A binder for this putative gamma-glutamylcyclotransferase from Pseudomonadota faced a chemically mixed surface. The site was largely helical, with small and medium hydrocarbon side chains lying among glutamate, lysine and arginine. A partner had to cover the nonpolar groups without stripping water from polar ones and leaving them unpaired.

Target sequence: MSTYSVFTYGTLQVPVVMHAVTGKELKPVAATLVGYQCFKFREKTFPGIIKNSTCTIDGMLYRNIDQQTLERIDQFEDVAYERCMLDVQVGDKTEQAFVYVTRDEYRKWLSDEEWDLVEFEREHLEKYLKRIAGL

Starting nanobody (VHH): QVQLQESGGGLVQAGGSLRLSCAASGTLDNIILMGWYRQAPGKEREFVATIFTVGYILYADSVKGRFTISRDNAKNTVYLQMNSLKPEDTAVYYCAVLRWEGGLVKYWGQGTQVTVSS

Co-folded model of the target and the binder:
């Protein structure tokens, strides 16, 4: 069975979010993506990334993702993203992973404010989880 | 299939305490959360407290500081410790499970009555 790797830089870095999206308790490792910069979408709580050769973003690499899980991650990601195969860094090693990159036609909706995971966890995560728990 | 059995309800005076239990049985893999909901007469069912399998806990604002949810994984049981009870807490309390089965599926218990007298 084919398995894939997925690098996340946004809300899927939060374990409870990934578990709710995929049904799986996935354990990631810390990773970085060189050559990209991470911004908030205007009036949204989630980010998008665009190329910037001077920047690096921190995120999480999820390995051993099966096809069904990948499809659920695809469904969770907004239409604003394209799934690309890119190199990510894990320590001193390079690994290939799928990364969700902002589509060109959606770049105009990105703000100039960088997205911050700690801010998301503090300001938005509880509301997101209450929606899931609302059953 | 998940089966849920609540217990611990009853009649209690205002200011008192009760502890509810919910034992889960059946197919118990892939549970996303277990939680407590309540329905007062003439009102819609409302969220009370939930515990996600990965450990995150949520409370309704109306019960924060008074109610505590906890879990015993060995017994597949979730608890709701209810302190400083008020007449407004009077309701049927339901246990619920949200389980991943190719999508999120909810399961409910039969409910247990909690009555808080003044």

All structures and effects on binding were computed, not measured. Residues are numbered sequentially along each chain, not by an antibody scheme. Every change was made in the nanobody, and each mutant was compared with the parent sequence, meaning the best design up to that point.

## Mutant 1: Tyr56His/Ala96Pro

Tyr56 in CDR2 lay against target Leu125 and Leu129, while Ala96 in CDR3 made no lasting contact. Computed binding went down. His56 touched target Val16 and Leu129, and framework Tyr37 lost its hydrogen bond to the target backbone. The smaller, more polar ring may have covered the leucines poorly, or proline may have strained CDR3.

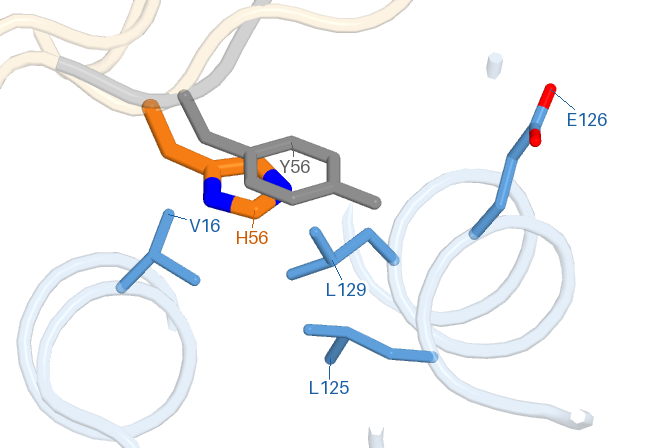
Tyr56His near target Val16, Leu125, Glu126 and Leu129, with the old side chain gray, the new one orange and target residues blue. The close-ups each come from a single predicted structure, whose polar contacts are dashed; the description keeps to bonds found in a majority of the models.

## Mutant 2: Lys106Tyr

Lys106 in CDR3 only grazed target Leu135. Predicted binding was essentially unchanged, and the parent sequence stayed. Tyr106 packed against target Ala133 and hydrogen-bonded to its backbone, but the nanobody's Tyr37 lost its own bond there, so the gain and loss perhaps cancelled.

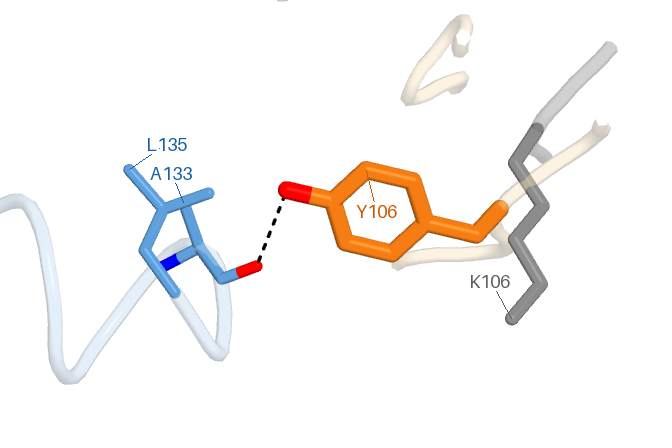
Lys106Tyr near target Ala133 and Leu135.

## Mutant 3: Thr53Lys/Gly102Phe

Thr53 in CDR2 rested on target His19, and Gly102 in CDR3 brushed target Arg72. The mutant was predicted to bind more weakly. Lys53 still met His19, whereas Phe102 found no steady partner. Both changes added bulk without reaching anything new, though neither could be blamed individually.

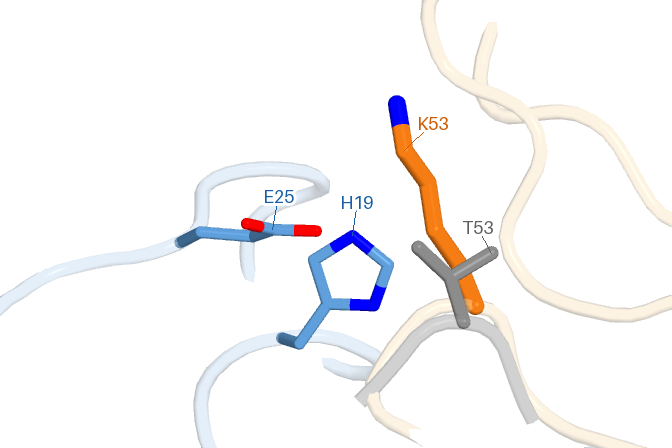
Thr53Lys near target His19 and Glu25.

## Mutant 4: Val54Ser

Val54 in CDR2 fitted against target Val16, His19 and Glu25. Serine was predicted to weaken binding. It scarcely reached Val16 and Glu25 and had left His19, which suggested that this position needed more hydrocarbon than a small polar side chain could supply.

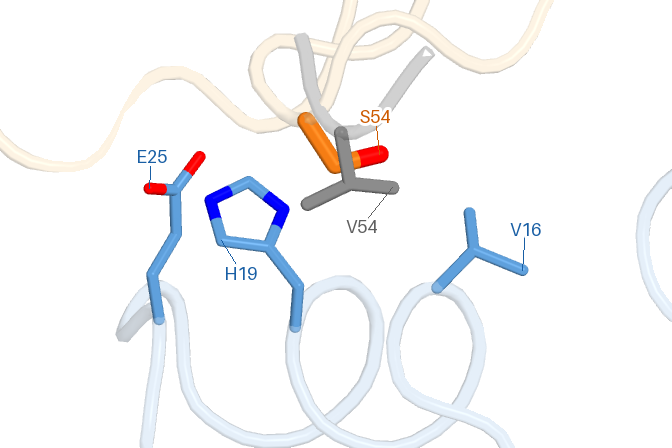
Val54Ser near target Val16, His19 and Glu25.

## Mutant 5: Leu58Ile/Leu104Arg

Leu58, on the CDR2 strand, lay across target Glu126, Leu129 and Lys130. Leu104 in CDR3 had only a glancing contact with target Ala20. The pair came out ahead in the prediction and became the parent sequence.

Ile58 kept the same three neighbours, Arg104 hydrogen-bonded to the backbone of target Ile132, and the nanobody's Phe52 gained contact with target Ala133. Arginine can donate hydrogen bonds to exposed carbonyls near a helix end, which may have helped, but a better fit of isoleucine was equally plausible.

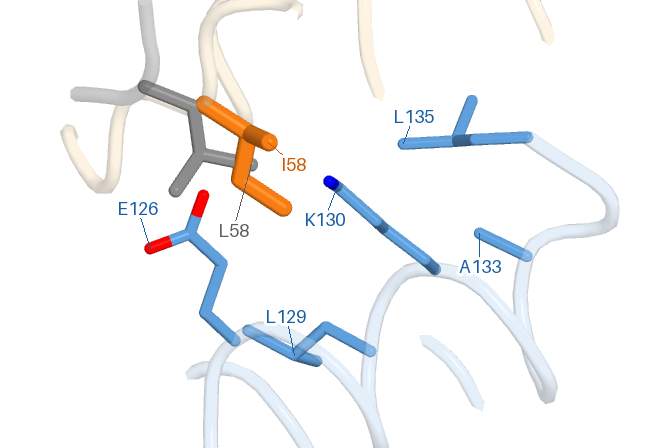
Leu58Ile near target Glu126, Leu129, Lys130, Ala133 and Leu135.

## Mutant 6: Ile58Leu

This change restored leucine where Ile58 touched target Glu126, Leu129 and Lys130, leaving Arg104 in place. Computed binding fell. Leu58 retained only Glu126. Because the two residues are isomers, the preference for isoleucine probably reflected shape: its branch sits next to the backbone and suits a strand.

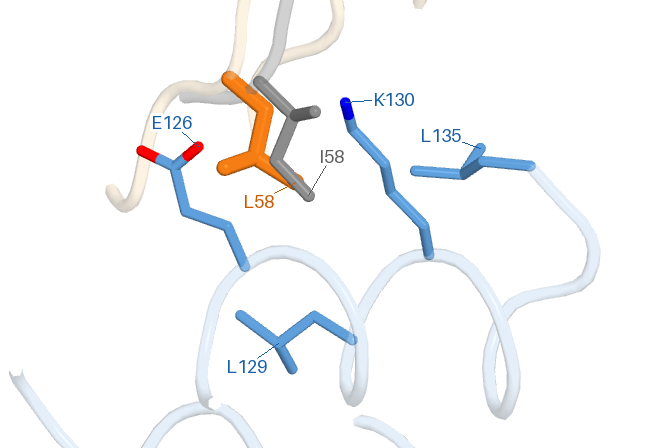
Ile58Leu near target Glu126, Leu129, Lys130 and Leu135.

## Mutant 7: Ile31His/Ile32Thr

In CDR1, Ile31 skimmed target His19 and Ile32 sat on target Ala20. The mutant came out far behind in the prediction. No reliable binding arrangement emerged, so new contacts could not be assigned. Making both positions more polar may have removed useful nonpolar cover or altered the loop.

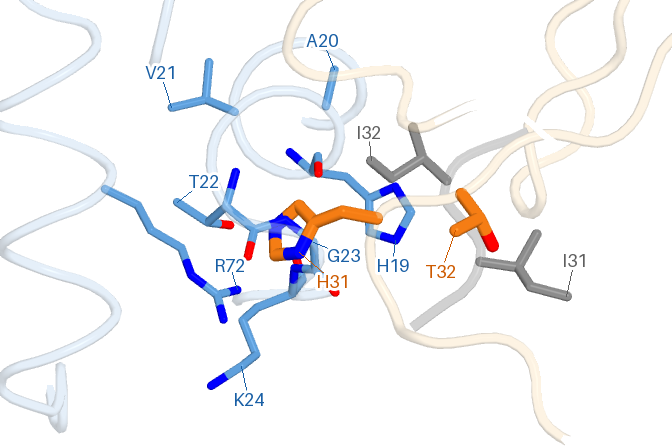
Ile31His/Ile32Thr laid onto the parent's pose, near target His19 through Lys24 and Arg72.

## Mutant 8: Trp100Gln/Gly102Gln

Trp100 in CDR3 leaned on target Val21 and Arg72, while Gly102 had no persistent contact. Computed binding went up, and both changes were carried forward.

Gln100 hydrogen-bonded to the backbone of target Val21 and packed against Thr22, Gly23 and Arg72. The backbone of the nanobody's Glu101 also bonded to Arg72. A slender amide may have suited this polar helix end better than a broad indole. Gln102 made no steady contact, but an effect on loop shape could not be excluded.

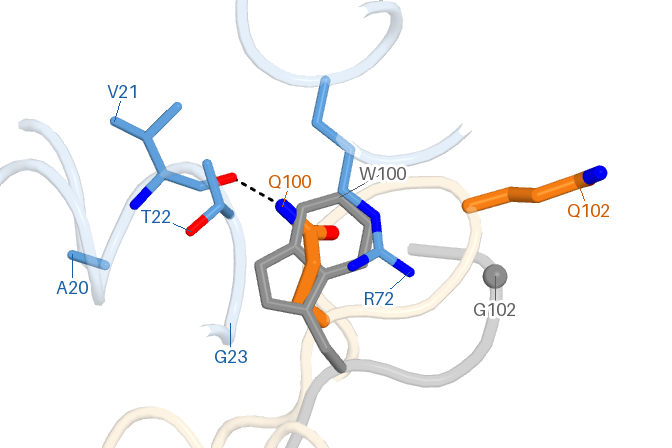
Trp100Gln/Gly102Gln near target Ala20 through Gly23 and Arg72.

## Mutant 9: Tyr56Phe

Tyr56 now covered target Val16, Leu125 and Leu129. Removing its hydroxyl was predicted to weaken binding greatly. Phe56 kept all three neighbours and added target Glu126, so the contacts did not explain the loss. Together with the histidine mutant, this suggested that both ring and hydroxyl mattered.

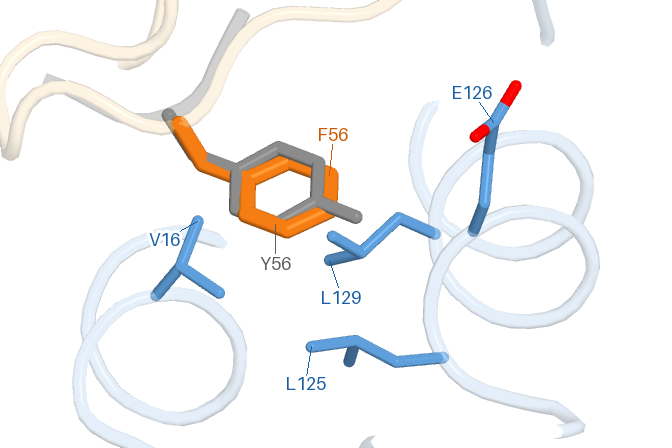
Tyr56Phe near target Val16, Leu125, Glu126 and Leu129.

## Mutant 10: Val54Asn/Gln100Glu

Val54 touched target Val16, His19 and Glu25, and Gln100 bonded to the target's Val21 backbone beside Thr22, Gly23 and Arg72. The mutant was predicted to bind more weakly. Asn54 kept only Val16. Glu100 formed a salt bridge with Arg72 but lost the Val21 bond, as expected of a carboxylate that cannot donate hydrogen bonds, and Glu101 lost its bond to Arg72. The new ion pair apparently did not repay the combined losses.

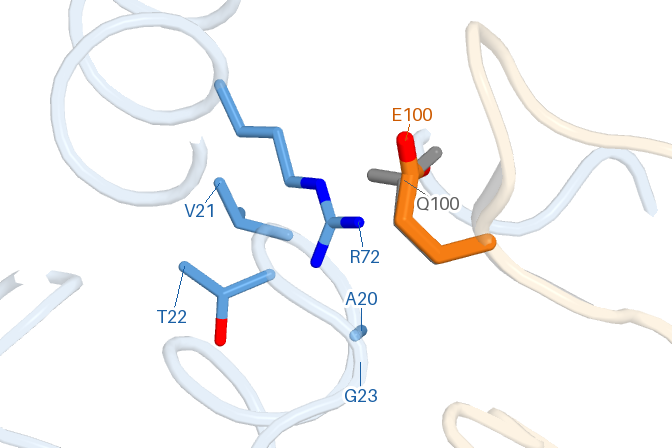
Gln100Glu near target Ala20 through Gly23 and Arg72.

## Mutant 11: Ile58Val/Gln100Lys

Ile58 lay against target Glu126 and Lys130, while Gln100 held its bond to target Val21. Computed binding dropped sharply. Val58 kept both neighbours, but Lys100 lost the bond and touched only target Gly23 and Arg72. A positive charge beside arginine could have been costly, as could valine's shorter reach.

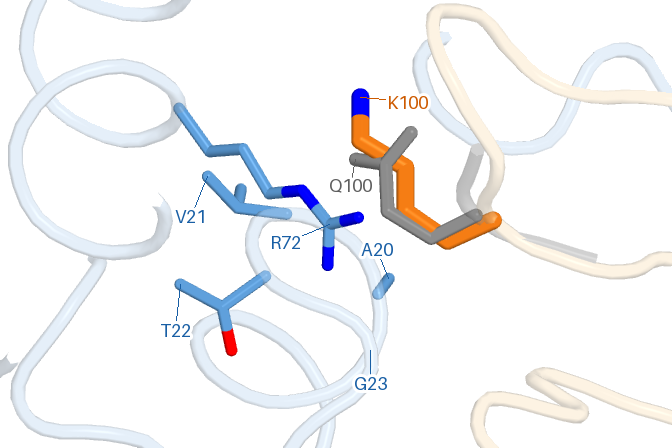
Gln100Lys near target Ala20 through Gly23 and Arg72.

## Mutant 12: Leu98Tyr/Arg104Phe

In CDR3, Leu98 contacted target Ala133, and Arg104 bonded to the backbone at target Ala20 and Ile132. The mutant came out level in the prediction and was not kept. Tyr98 met target Leu135, Phe104 packed on Ala20 and Ala133, and the nanobody's Gln100 gained a bond to the Ala20 backbone. These new contacts seemed able to offset the lost arginine bonds.

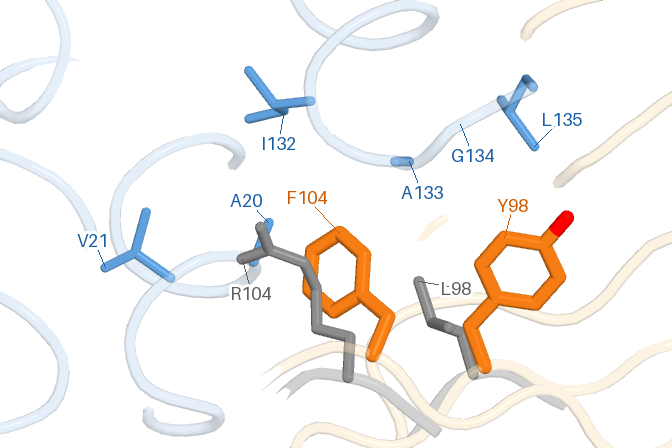
Leu98Tyr/Arg104Phe near target Ala20, Val21 and Ile132 through Leu135.

## Mutant 13: Ile58Tyr

Ile58 rested against target Glu126 and Lys130. With tyrosine there, the nanobody was predicted to bind much more weakly. Tyr58 touched both residues and Leu129 as well, so lost contact was not the explanation. A long, flat ring may simply have fitted this helix face poorly.

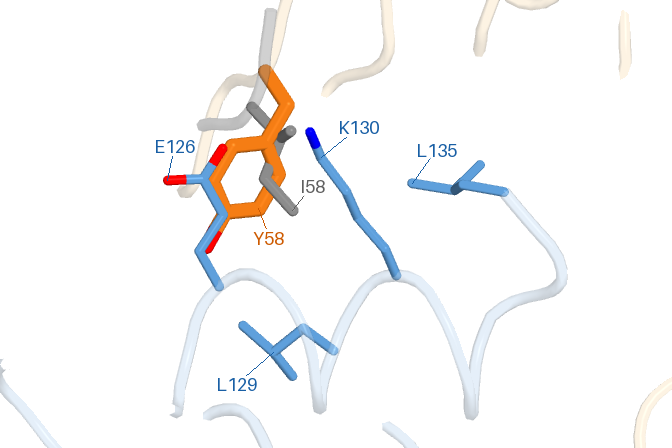
Ile58Tyr near target Glu126, Leu129, Lys130 and Leu135.

## Mutant 14: Val54Leu

Val54 sat among target Val16, His19 and Glu25. Leucine was predicted to strengthen binding and entered the parent sequence. Leu54 kept His19 and Glu25 and exchanged Val16 for Pro15, while the nanobody's Tyr56 gained target Glu126. Longer hydrocarbon reach probably filled this patch better, consistent with the poorer showing of serine and asparagine.

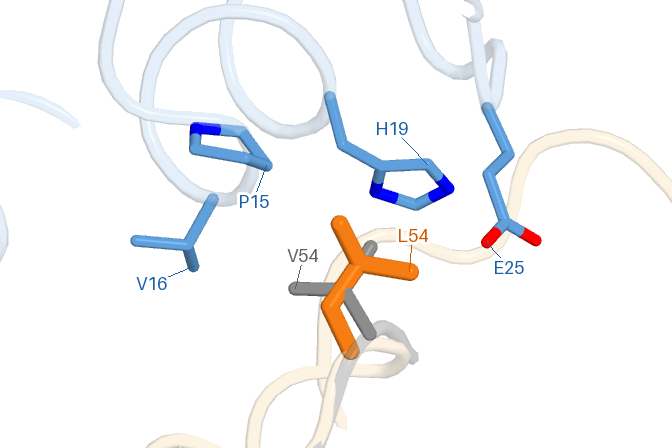
Val54Leu near target Pro15, Val16, His19 and Glu25.

## Mutant 15: Ile32Asn

Ile32 in CDR1 covered target Ala20. Computed binding went down steeply, even though Asn32 still touched Ala20 and hydrogen-bonded to the target backbone there and at His19. An amide gives up bonds to water on entering an interface, so the new bonds may have been poor compensation for lost nonpolar packing. The earlier threonine mutant pointed the same way.

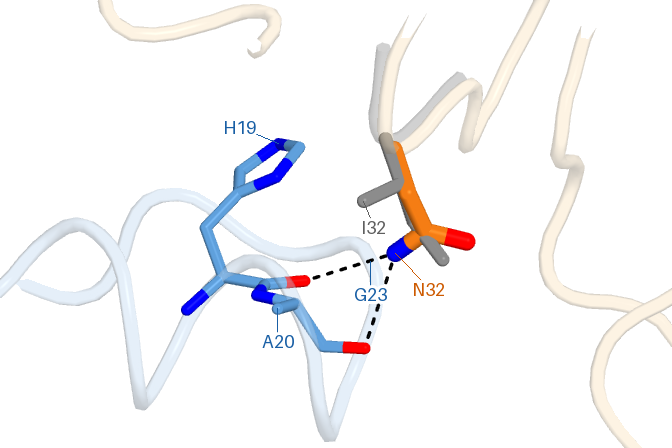
Ile32Asn near target His19, Ala20 and Gly23.

## Mutant 16: Ile58Asn

Here an amide replaced the isoleucine lying on target Glu126 and Lys130. The mutant finished far behind in the prediction and had no dependable bound pose. Although those neighbours are charged, their stems are hydrocarbon, and asparagine was probably a poor match for them.

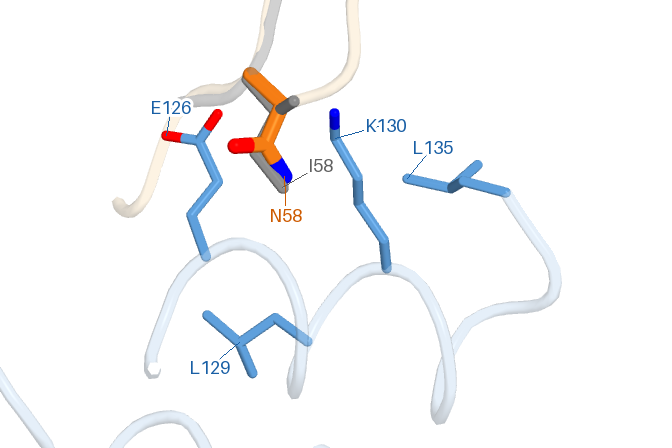
Ile58Asn laid onto the parent's pose, near target Glu126, Leu129, Lys130 and Leu135.

## Mutant 17: Ile58His

An imidazole took the place of Ile58 against target Glu126 and Lys130. This was predicted to weaken binding severely. His58 still touched both, but the nanobody shifted on the target. As with tyrosine, a flat ring seemed unable to reproduce the fit of isoleucine.

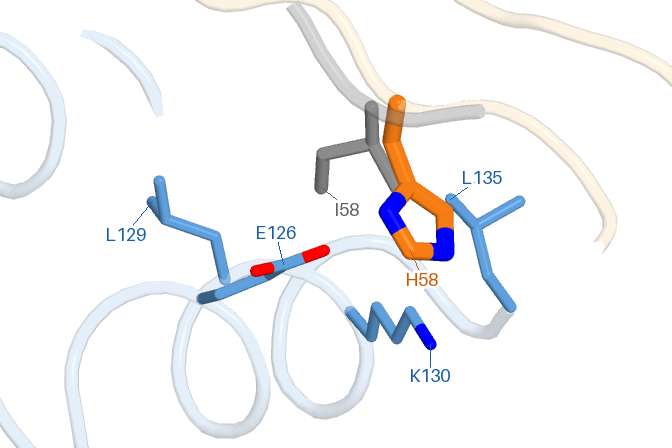
Ile58His near target Glu126, Leu129, Lys130 and Leu135.

## Mutant 18: Leu33Arg/Thr50Val

Leu33 in CDR1 lightly touched target Ala133, and Thr50 in CDR2 grazed target Leu135. Computed binding fell a long way, and no credible pose was found. A bulky charge beside nonpolar target residues was one possible cause, and loss of the threonine hydroxyl another.

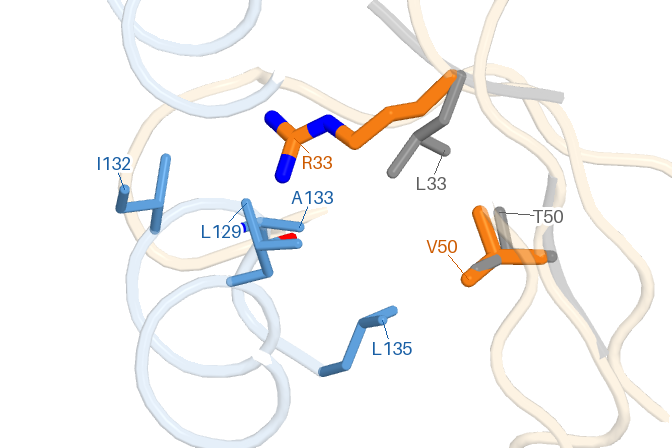
Leu33Arg/Thr50Val laid onto the parent's pose, near target Leu129, Ile132, Ala133 and Leu135.

## What the site favored

The best design was mutant 14, which carried Val54Leu/Leu58Ile/Trp100Gln/Gly102Gln/Leu104Arg. It came out far ahead of the starting nanobody in the prediction, with a confidently modelled interface.

Final sequence: QVQLQESGGGLVQAGGSLRLSCAASGTLDNIILMGWYRQAPGKEREFVATIFTLGYIIYADSVKGRFTISRDNAKNTVYLQMNSLKPEDTAVYYCAVLRQEQGRVKYWGQGTQVTVSS

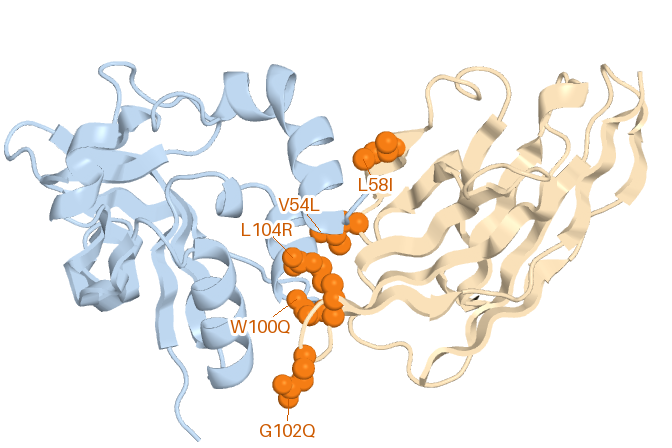
The final complex, with the target pale blue, the nanobody pale orange and side chains that differ from the start as orange spheres.

The predictions favored precisely shaped nonpolar contacts, mostly from CDR2. Single changes supported leucine at position 54 against target Pro15, His19 and Glu25, tyrosine with its hydroxyl at 56 over Val16, Leu125 and Leu129, and isoleucine at 58 against Glu126 and Lys130. In CDR1, they supported isoleucine at 32 over target Ala20. The nanobody's Phe47, Phe52, Thr53 and Leu98 completed the packing.

In CDR3, the predictions favored a neutral hydrogen-bond donor, Gln100, facing the target's Val21 backbone, although this position was only varied alongside others. Arg104 bonded to target Ile132, but an aromatic pair at 98 and 104 did about as well.

The predictions argued against small polar residues at 32, 54 and 58, rings at 58, phenylalanine at 56 and, less certainly, charge at 100. Extra hydrogen bonds or a salt bridge did not ensure tighter computed binding when they came at the expense of good packing.